The target was a DUF6504 domain-containing protein from Bacillota.

Target sequence: MARLVDRPVERLETGPGGGPRRFRALGRSWTVARVVEVWKDTGCWWAGEGEKVFFRLETACGRLVELYRDQEAGKWFIYRVYD

Starting nanobody, numbered sequentially along the chain: QVQLQESGGGLVQAGGSLRLSCAASGGVSSLIAMAWFRQAPGKAREFAAGINIYLGTTDYEDSVKGRFTISRDNAKNTMYLQMNSLKPEDTAVYYCAAGERYSARGRGYPENYDYWGKGTQVTVSS

A model of the two together, with the target as the first chain:
């Protein structure tokens, strides 16, 4: 089951190369086991949103999640959770 | 559009070294993944080495691990493949490939790469 959440990440630690390693979101802590995919997408350009870099991650608990970093704001969001 | 141009191929004796270059031009800011594939005569094109441009991580096919090193100069938008301890079975046309998406499981599939160079011949003599 997959849920679109698109909520801020409250705290995020990066590893070498700047990829997500650990983060807190949706009231819990997440540890990244593996980066499965990386891609870029332009947000709603008509609404002033900038470029986003998306990460599909396998987490230590076995769940897949998608994060993105808003490149202009330098902020991270949890986009989708697979249950 | 992204354009890729390989250079550095040639004839070398077994045990020798070569360094391949792949210069990328055009819309290079869209790239997330780059890779070297190779195709020996009568064989399918196969993955040799890859780099996740965004994270800087690298990956290698088992037969070249420890002998080949992929690297990238971000300022020049150029990827390199340092090939050491070359063997006759390394003889192939080497292709530079680039993609706008990185996939860990899909890195060995040519269809996951959006842009390709024309290839450069590497010949390793006994």
């Amino acid at each position: 089951m997959a849920r679109l959440v698109d909520r801020p990440v409250e705290r995020l630690e990066t590893g070498p190369g700047g990829g997500p390693r650990r983060f807190r979101a949706l009231g819990r802590s997440w540890t990244v086991a593996r980066v499965v995919e990386v891609w870029k997408d332009t947000g709603c350009w008509w609404a002033g949103e900038g470029e986003k870099v998306f990460f599909r991650l396998e987490t230590a608990c076995g769940r897949l999640v998608e994060l993105y970093r808003d490149q202009e704001a330098g902020k991270w969001f949890i986009y989708r959770v697979y249950d | 559009q992204v354009q890729l141009q390989e250079s550095g191929g040639g004839l070398v004796q077994a045990g020798g070294s070569l360094r391949l270059s792949c210069a990328a031009s055009g819309g290079v800011s869209s790239l997330i993944a780059m890779a070297w594939f190779r195709q020996a005569p009568g064989k399918a094109r196969e993955f040799a080495a890859g780099i996740n441009i965004y994270l800087g991580t690298t990956d290698y096919e088992d037969s070249v691990k420890g002998r080949f090193t992929i690297s990238r100069d971000n300022a020049k938008n150029t990827m390199y493949l340092q090939m050491n301890s070359l063997k006759p079975e390394d003889t192939a046309v080497y292709y530079c490939a680039a993609g706008e998406r990185y996939s860990a499981r899909g890195r060995g599939y040519p269809e996951n790469y959006d842009y390709w160079g024309k290839g450069t011949q590497v010949t390793v003599s006994s």

All structures and binding effects described here were predicted by computation rather than measured.

The first step made E100L in the binder's CDR3, where the glutamate only grazed target W39 and K40. The variant scored level with the starting design, which remained the template for further substitutions. The leucine found no steady partner, and although binder L55 picked up target F55 and binder Y102 picked up target E37, these contacts brought no net benefit.

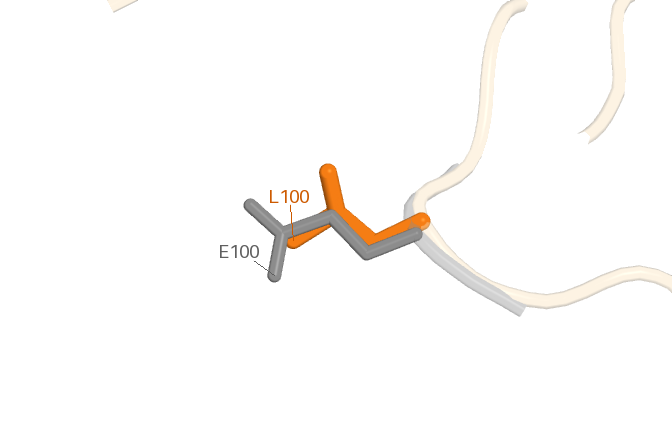
E100L is shown with the old side chain gray and the new one orange; target residues, blue in these close-ups, are too distant to be drawn here. These views use one predicted model apiece and draw its polar contacts as dashes; only those that persist from model to model count as bonds in the text.

Next, A33G in CDR1 was paired with Y54L in CDR2. A33 had no lasting contact with the target, whereas Y54 lay against the target strand residues V53 and F55. The pair underperformed the template in silico, and no reliable complex emerged. Either losing the ring or loosening the backbone with glycine could have been responsible.

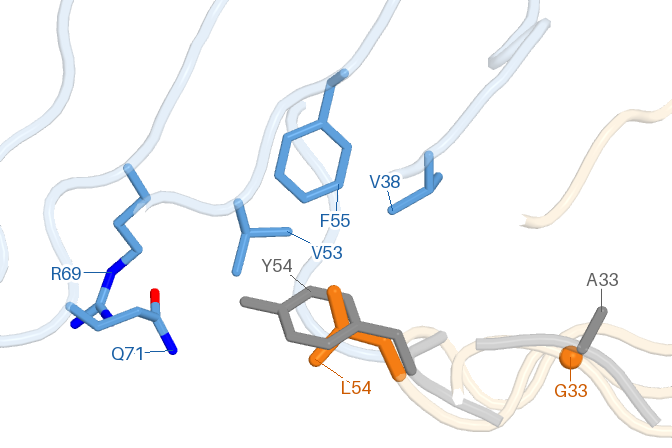
Y54L and A33G are shown with target V38, V53, F55, R69 and Q71.

Y54N changed only the tyrosine resting on target V53 and F55. It scored far below the template and could not be placed with confidence. A short, polar amide was probably a poor cover for those two hydrophobic side chains.

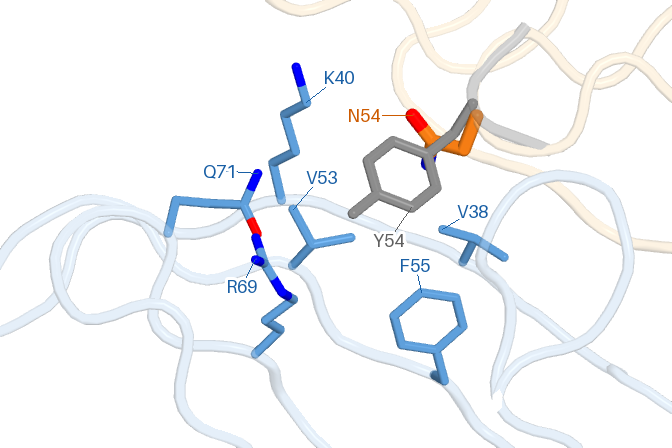
Y54N is laid onto the earlier design's pose, near target V38, V53 and F55.

Y54W, again facing target V53 and F55, came together with R105I in CDR3. R105 had formed a salt bridge with target E58 while sitting near the like charge of target R34. This variant scored below the template, with no dependable binding mode. The indole may have been too bulky, but its effect could not be separated from that of removing the arginine.

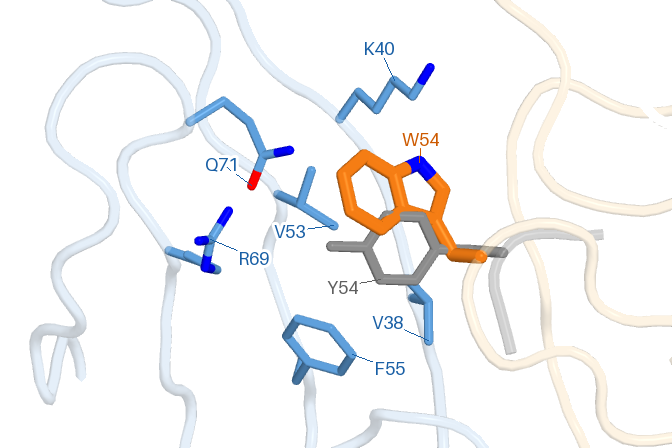
Y54W is shown among target residues including V38, V53 and F55.

Y54H offered target V53 and F55 an imidazole in place of the phenol. It underperformed by a wide margin in silico, and its placement was uncertain. A ring alone was apparently not enough, perhaps because histidine is too polar for this patch.

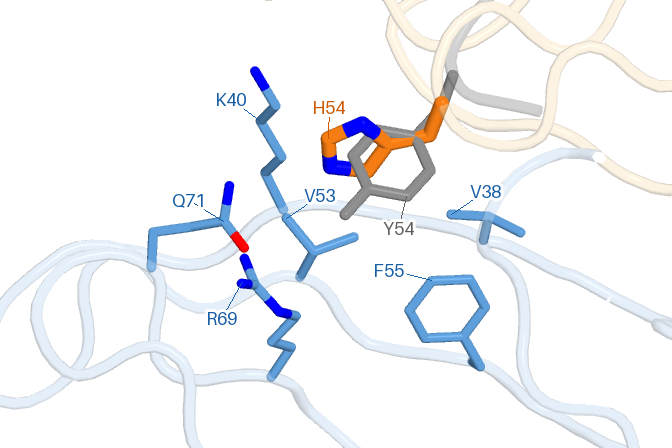
Y54H appears with target V38, K40, V53, F55, R69 and Q71.

The following step combined Y54D, at the same hydrophobic contact, with R101S in CDR3. R101 had made a salt bridge to target E37 and leaned on W39, with the target's positive R56 nearby. The result scored far below the template and gave no convincing complex. A carboxylate against nonpolar residues and the loss of an ion pair were both plausible costs, though their shares were unknown.

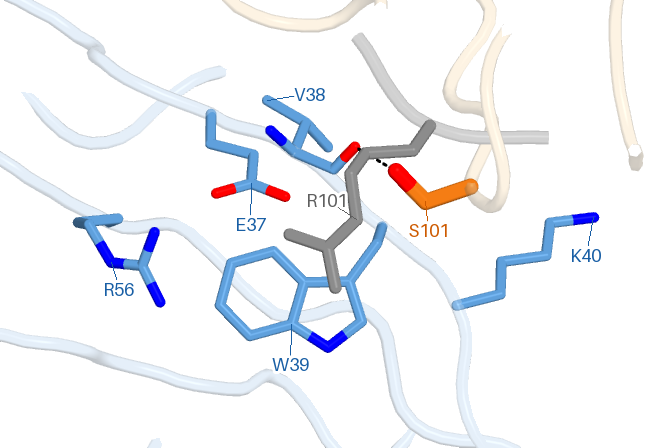
R101S is shown with target E37, V38, W39, K40 and R56.

Y102N altered a CDR3 residue that both packed against target V38 and shared a backbone-to-backbone hydrogen bond with it. The template far outperformed this variant in silico, and the new complex was poorly defined. Asparagine can make the same backbone bond in principle, so the loss more likely came from the side chain's packing.

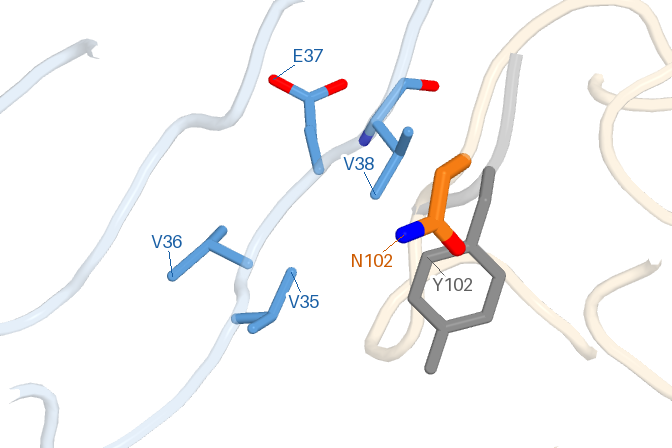
Y102N is superimposed on the earlier design's pose, beside target V35, V36, E37 and V38.

Y102F removed just the hydroxyl from that tyrosine on target V38. It scored above the starting design and became the template. F102 kept the backbone bond and the V38 packing and also reached target E37, while binder I32 gained a contact with target W39. The ring seemed to be the useful part, and without its hydroxyl it may have settled more easily along this valine-rich strand.

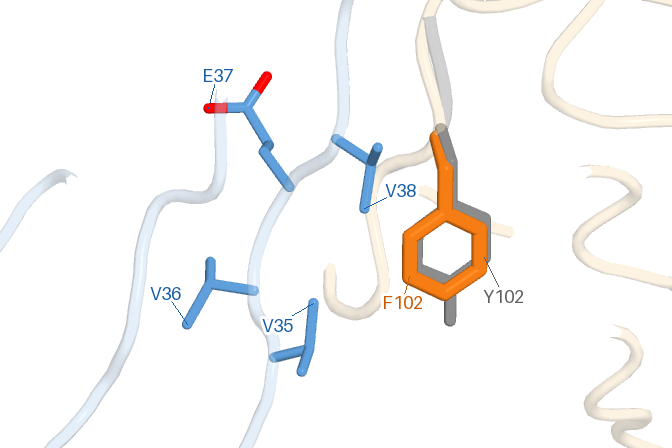
Y102F is shown alongside target V35, V36, E37 and V38.

On the F102 template, R101T replaced the arginine that paired with target E37 and lay on W39. The variant scored far below the template, without a trustworthy pose. As a single substitution, it showed that the arginine mattered despite the neighbouring target R56, presumably because threonine has neither the charge for E37 nor the length to cover W39.

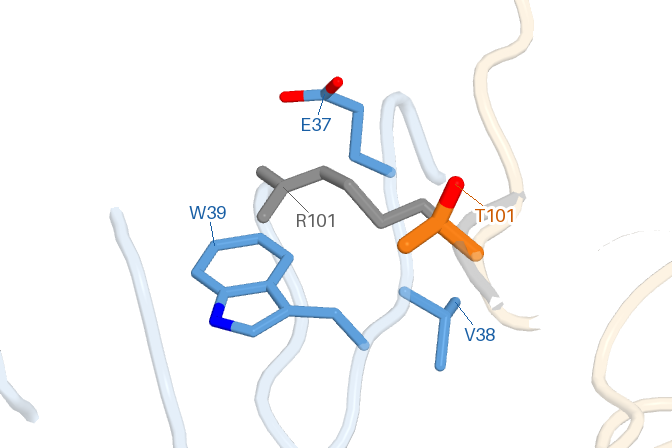
R101T is shown with target E37, V38 and W39.

In CDR1, S29N changed a residue whose backbone was hydrogen-bonded to target K40. The two designs scored about the same, so the template stood. Asparagine preserved the bond, as one would expect of a main-chain interaction.

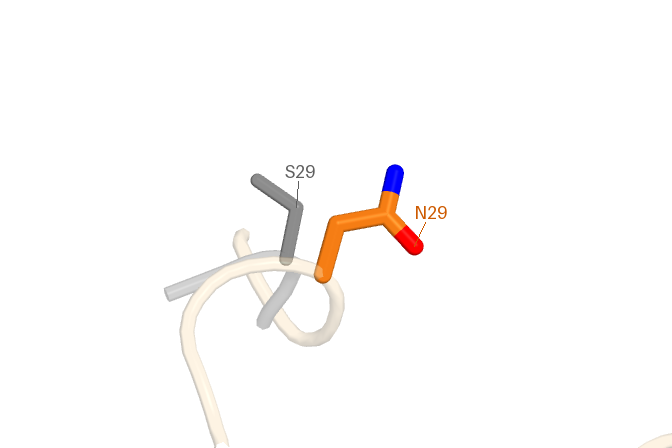
S29N is shown with no target residue close enough to be drawn.

Y54S put serine in place of the CDR2 tyrosine covering target V53 and F55. In silico it underperformed the template heavily, and no well-defined complex was obtained. Like asparagine and histidine, serine probably supplied too little nonpolar surface.

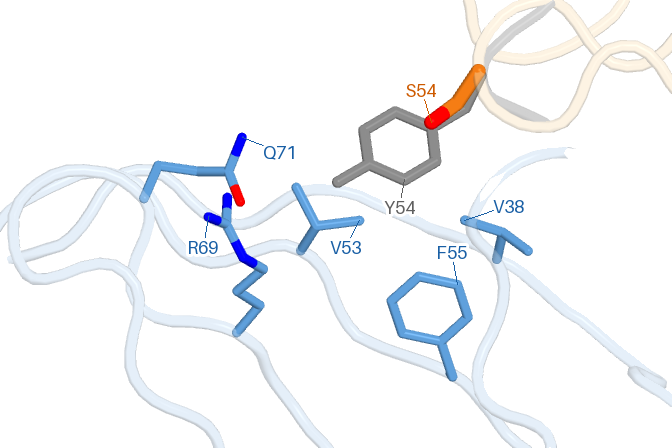
Y54S is laid onto the earlier design's pose, with target V38, V53, F55, R69 and Q71.

I32V shortened a CDR1 side chain that touched target V38, W39 and K40. This scored below the template. Valine held on to V38 and K40 but lost W39. Elsewhere, binder F102 gained target V35 and V36, and binder R105 lost its salt bridge to target E58. A likely reading is that valine gave up some packing and offered no new chemistry in return.

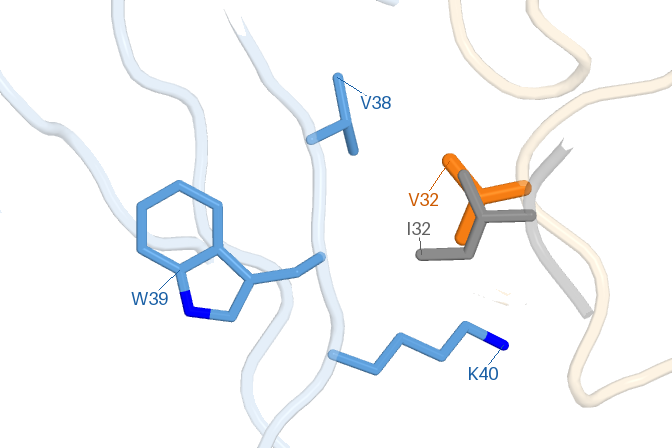
I32V is shown against target V38, W39 and K40.

Y54I was then combined with G108Y in CDR3. The tyrosine at 54 had covered target V53 and F55, and the glycine had no steady partner on the target. Together they outperformed the template in silico, and both were carried forward with F102. I54 kept target F55 and traded V53 for V38, Y108 made no persistent target contact, and the bridge from binder R105 to target E58 disappeared. A branched hydrophobe may have fitted well between V38 and F55, but Y108 could also have helped by shaping CDR3, so neither could be credited alone. The earlier result with leucine, itself confounded by A33G, warned against assuming that any hydrophobe would do.

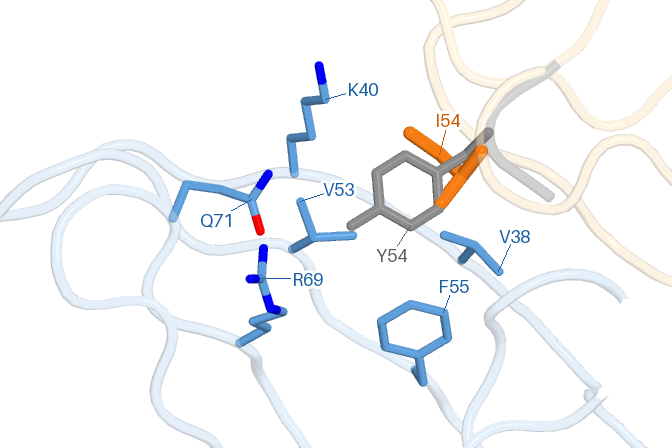
Y54I appears with target V38, K40, V53, F55, R69 and Q71.

S29N was tried again on this template, where the serine backbone still bonded to target K40. It made no appreciable difference in silico and was not kept. The bond survived, while binder I32 lost its contact with target W39 at no evident cost.

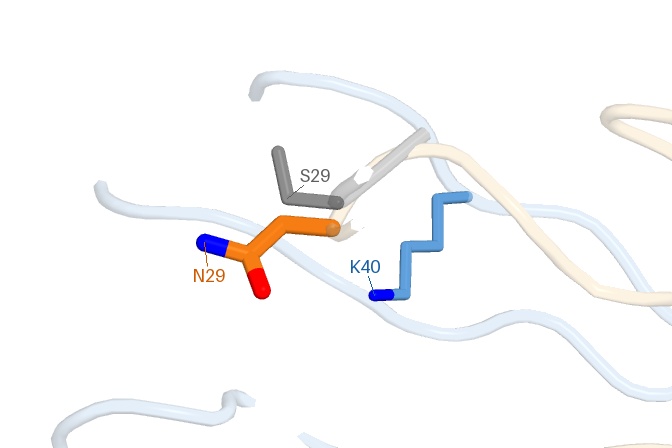
S29N is shown beside target K40.

F102I exchanged the phenylalanine that packed on target V38 and bonded to its backbone. The variant scored far below the template, and its position on the target was unresolved. Hydrophobicity alone evidently did not suffice here. Taken with the asparagine result, this suggested a need for a flat aromatic ring.

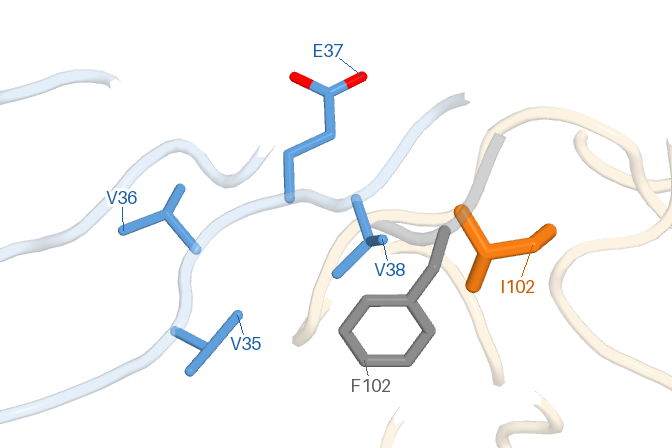
F102I is shown with target V35, V36, E37 and V38.

S29Y placed a large aromatic residue at the backbone contact with target K40. It scored on a par with the template, which stayed unchanged. Once more the hydrogen bond persisted and binder I32 slipped off target W39, so the side chain at 29 seemed to matter little.

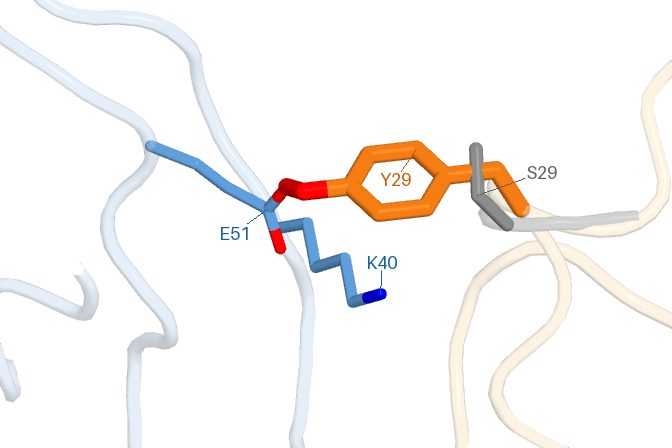
S29Y is shown with target K40 and E51.

I32T introduced a hydroxyl where isoleucine had rested against target V38, W39 and K40. The substitution scored above the template and was adopted. Threonine retained all three contacts and added a hydrogen bond to the backbone of target V38. Since the similarly sized valine had underperformed, albeit on an earlier template, that bond was a likelier explanation than the smaller size.

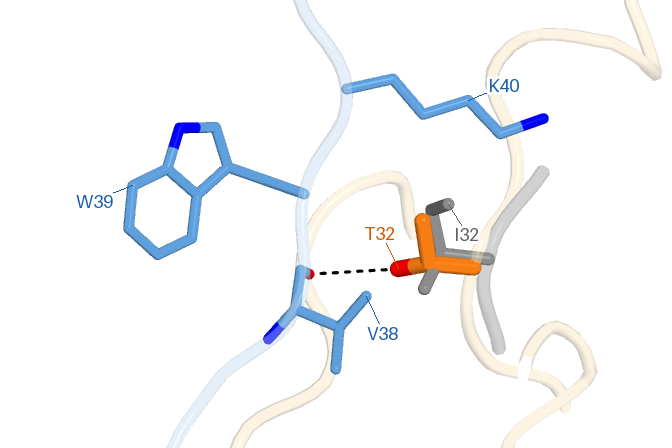
I32T is shown with target V38, W39 and K40.

The best design thus carried I32T, Y54I, Y102F and G108Y. It scored far above the starting nanobody, and its interface was predicted with confidence.

Final sequence: QVQLQESGGGLVQAGGSLRLSCAASGGVSSLTAMAWFRQAPGKAREFAAGINIILGTTDYEDSVKGRFTISRDNAKNTMYLQMNSLKPEDTAVYYCAAGERFSARGRYYPENYDYWGKGTQVTVSS

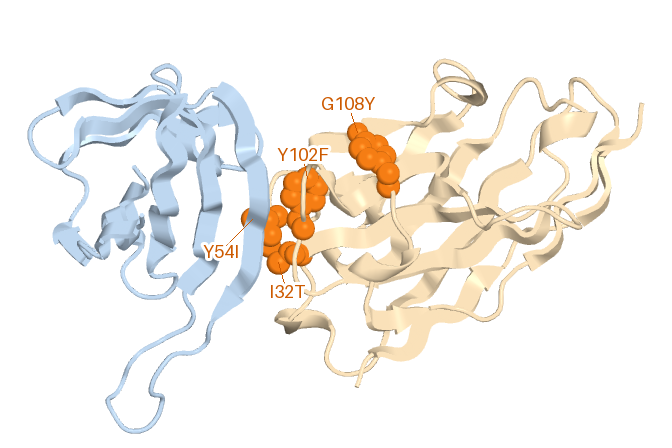
The whole final complex is shown with the target pale blue, the binder pale orange and the side chains that differ from the start as orange spheres.

Overall, the predictions favored a binder that followed the target strand from V35 to K40, bonding to its backbone while covering its hydrophobic side chains. In CDR3, that meant keeping the backbone bonds from binder 102 and A104 to target V38 and V36, respectively. It also meant an aromatic residue at 102, preferably phenylalanine, and arginine at 101 to engage target E37 and W39. In CDR1, threonine was preferred at 32, where it could both pack and hydrogen-bond, while 29 worked through its backbone and accepted serine, asparagine or tyrosine. In CDR2, the favored arrangement was nonpolar, with binder I54 and L55 covering target V35, V38 and F55, although I54 was only ever tested alongside Y108. The salt bridge from binder R105 to target E58 appeared dispensable. For predicted binding, the things to avoid were small polar residues or histidine at 54, a short neutral residue at 101, valine at 32 and loss of the ring at 102.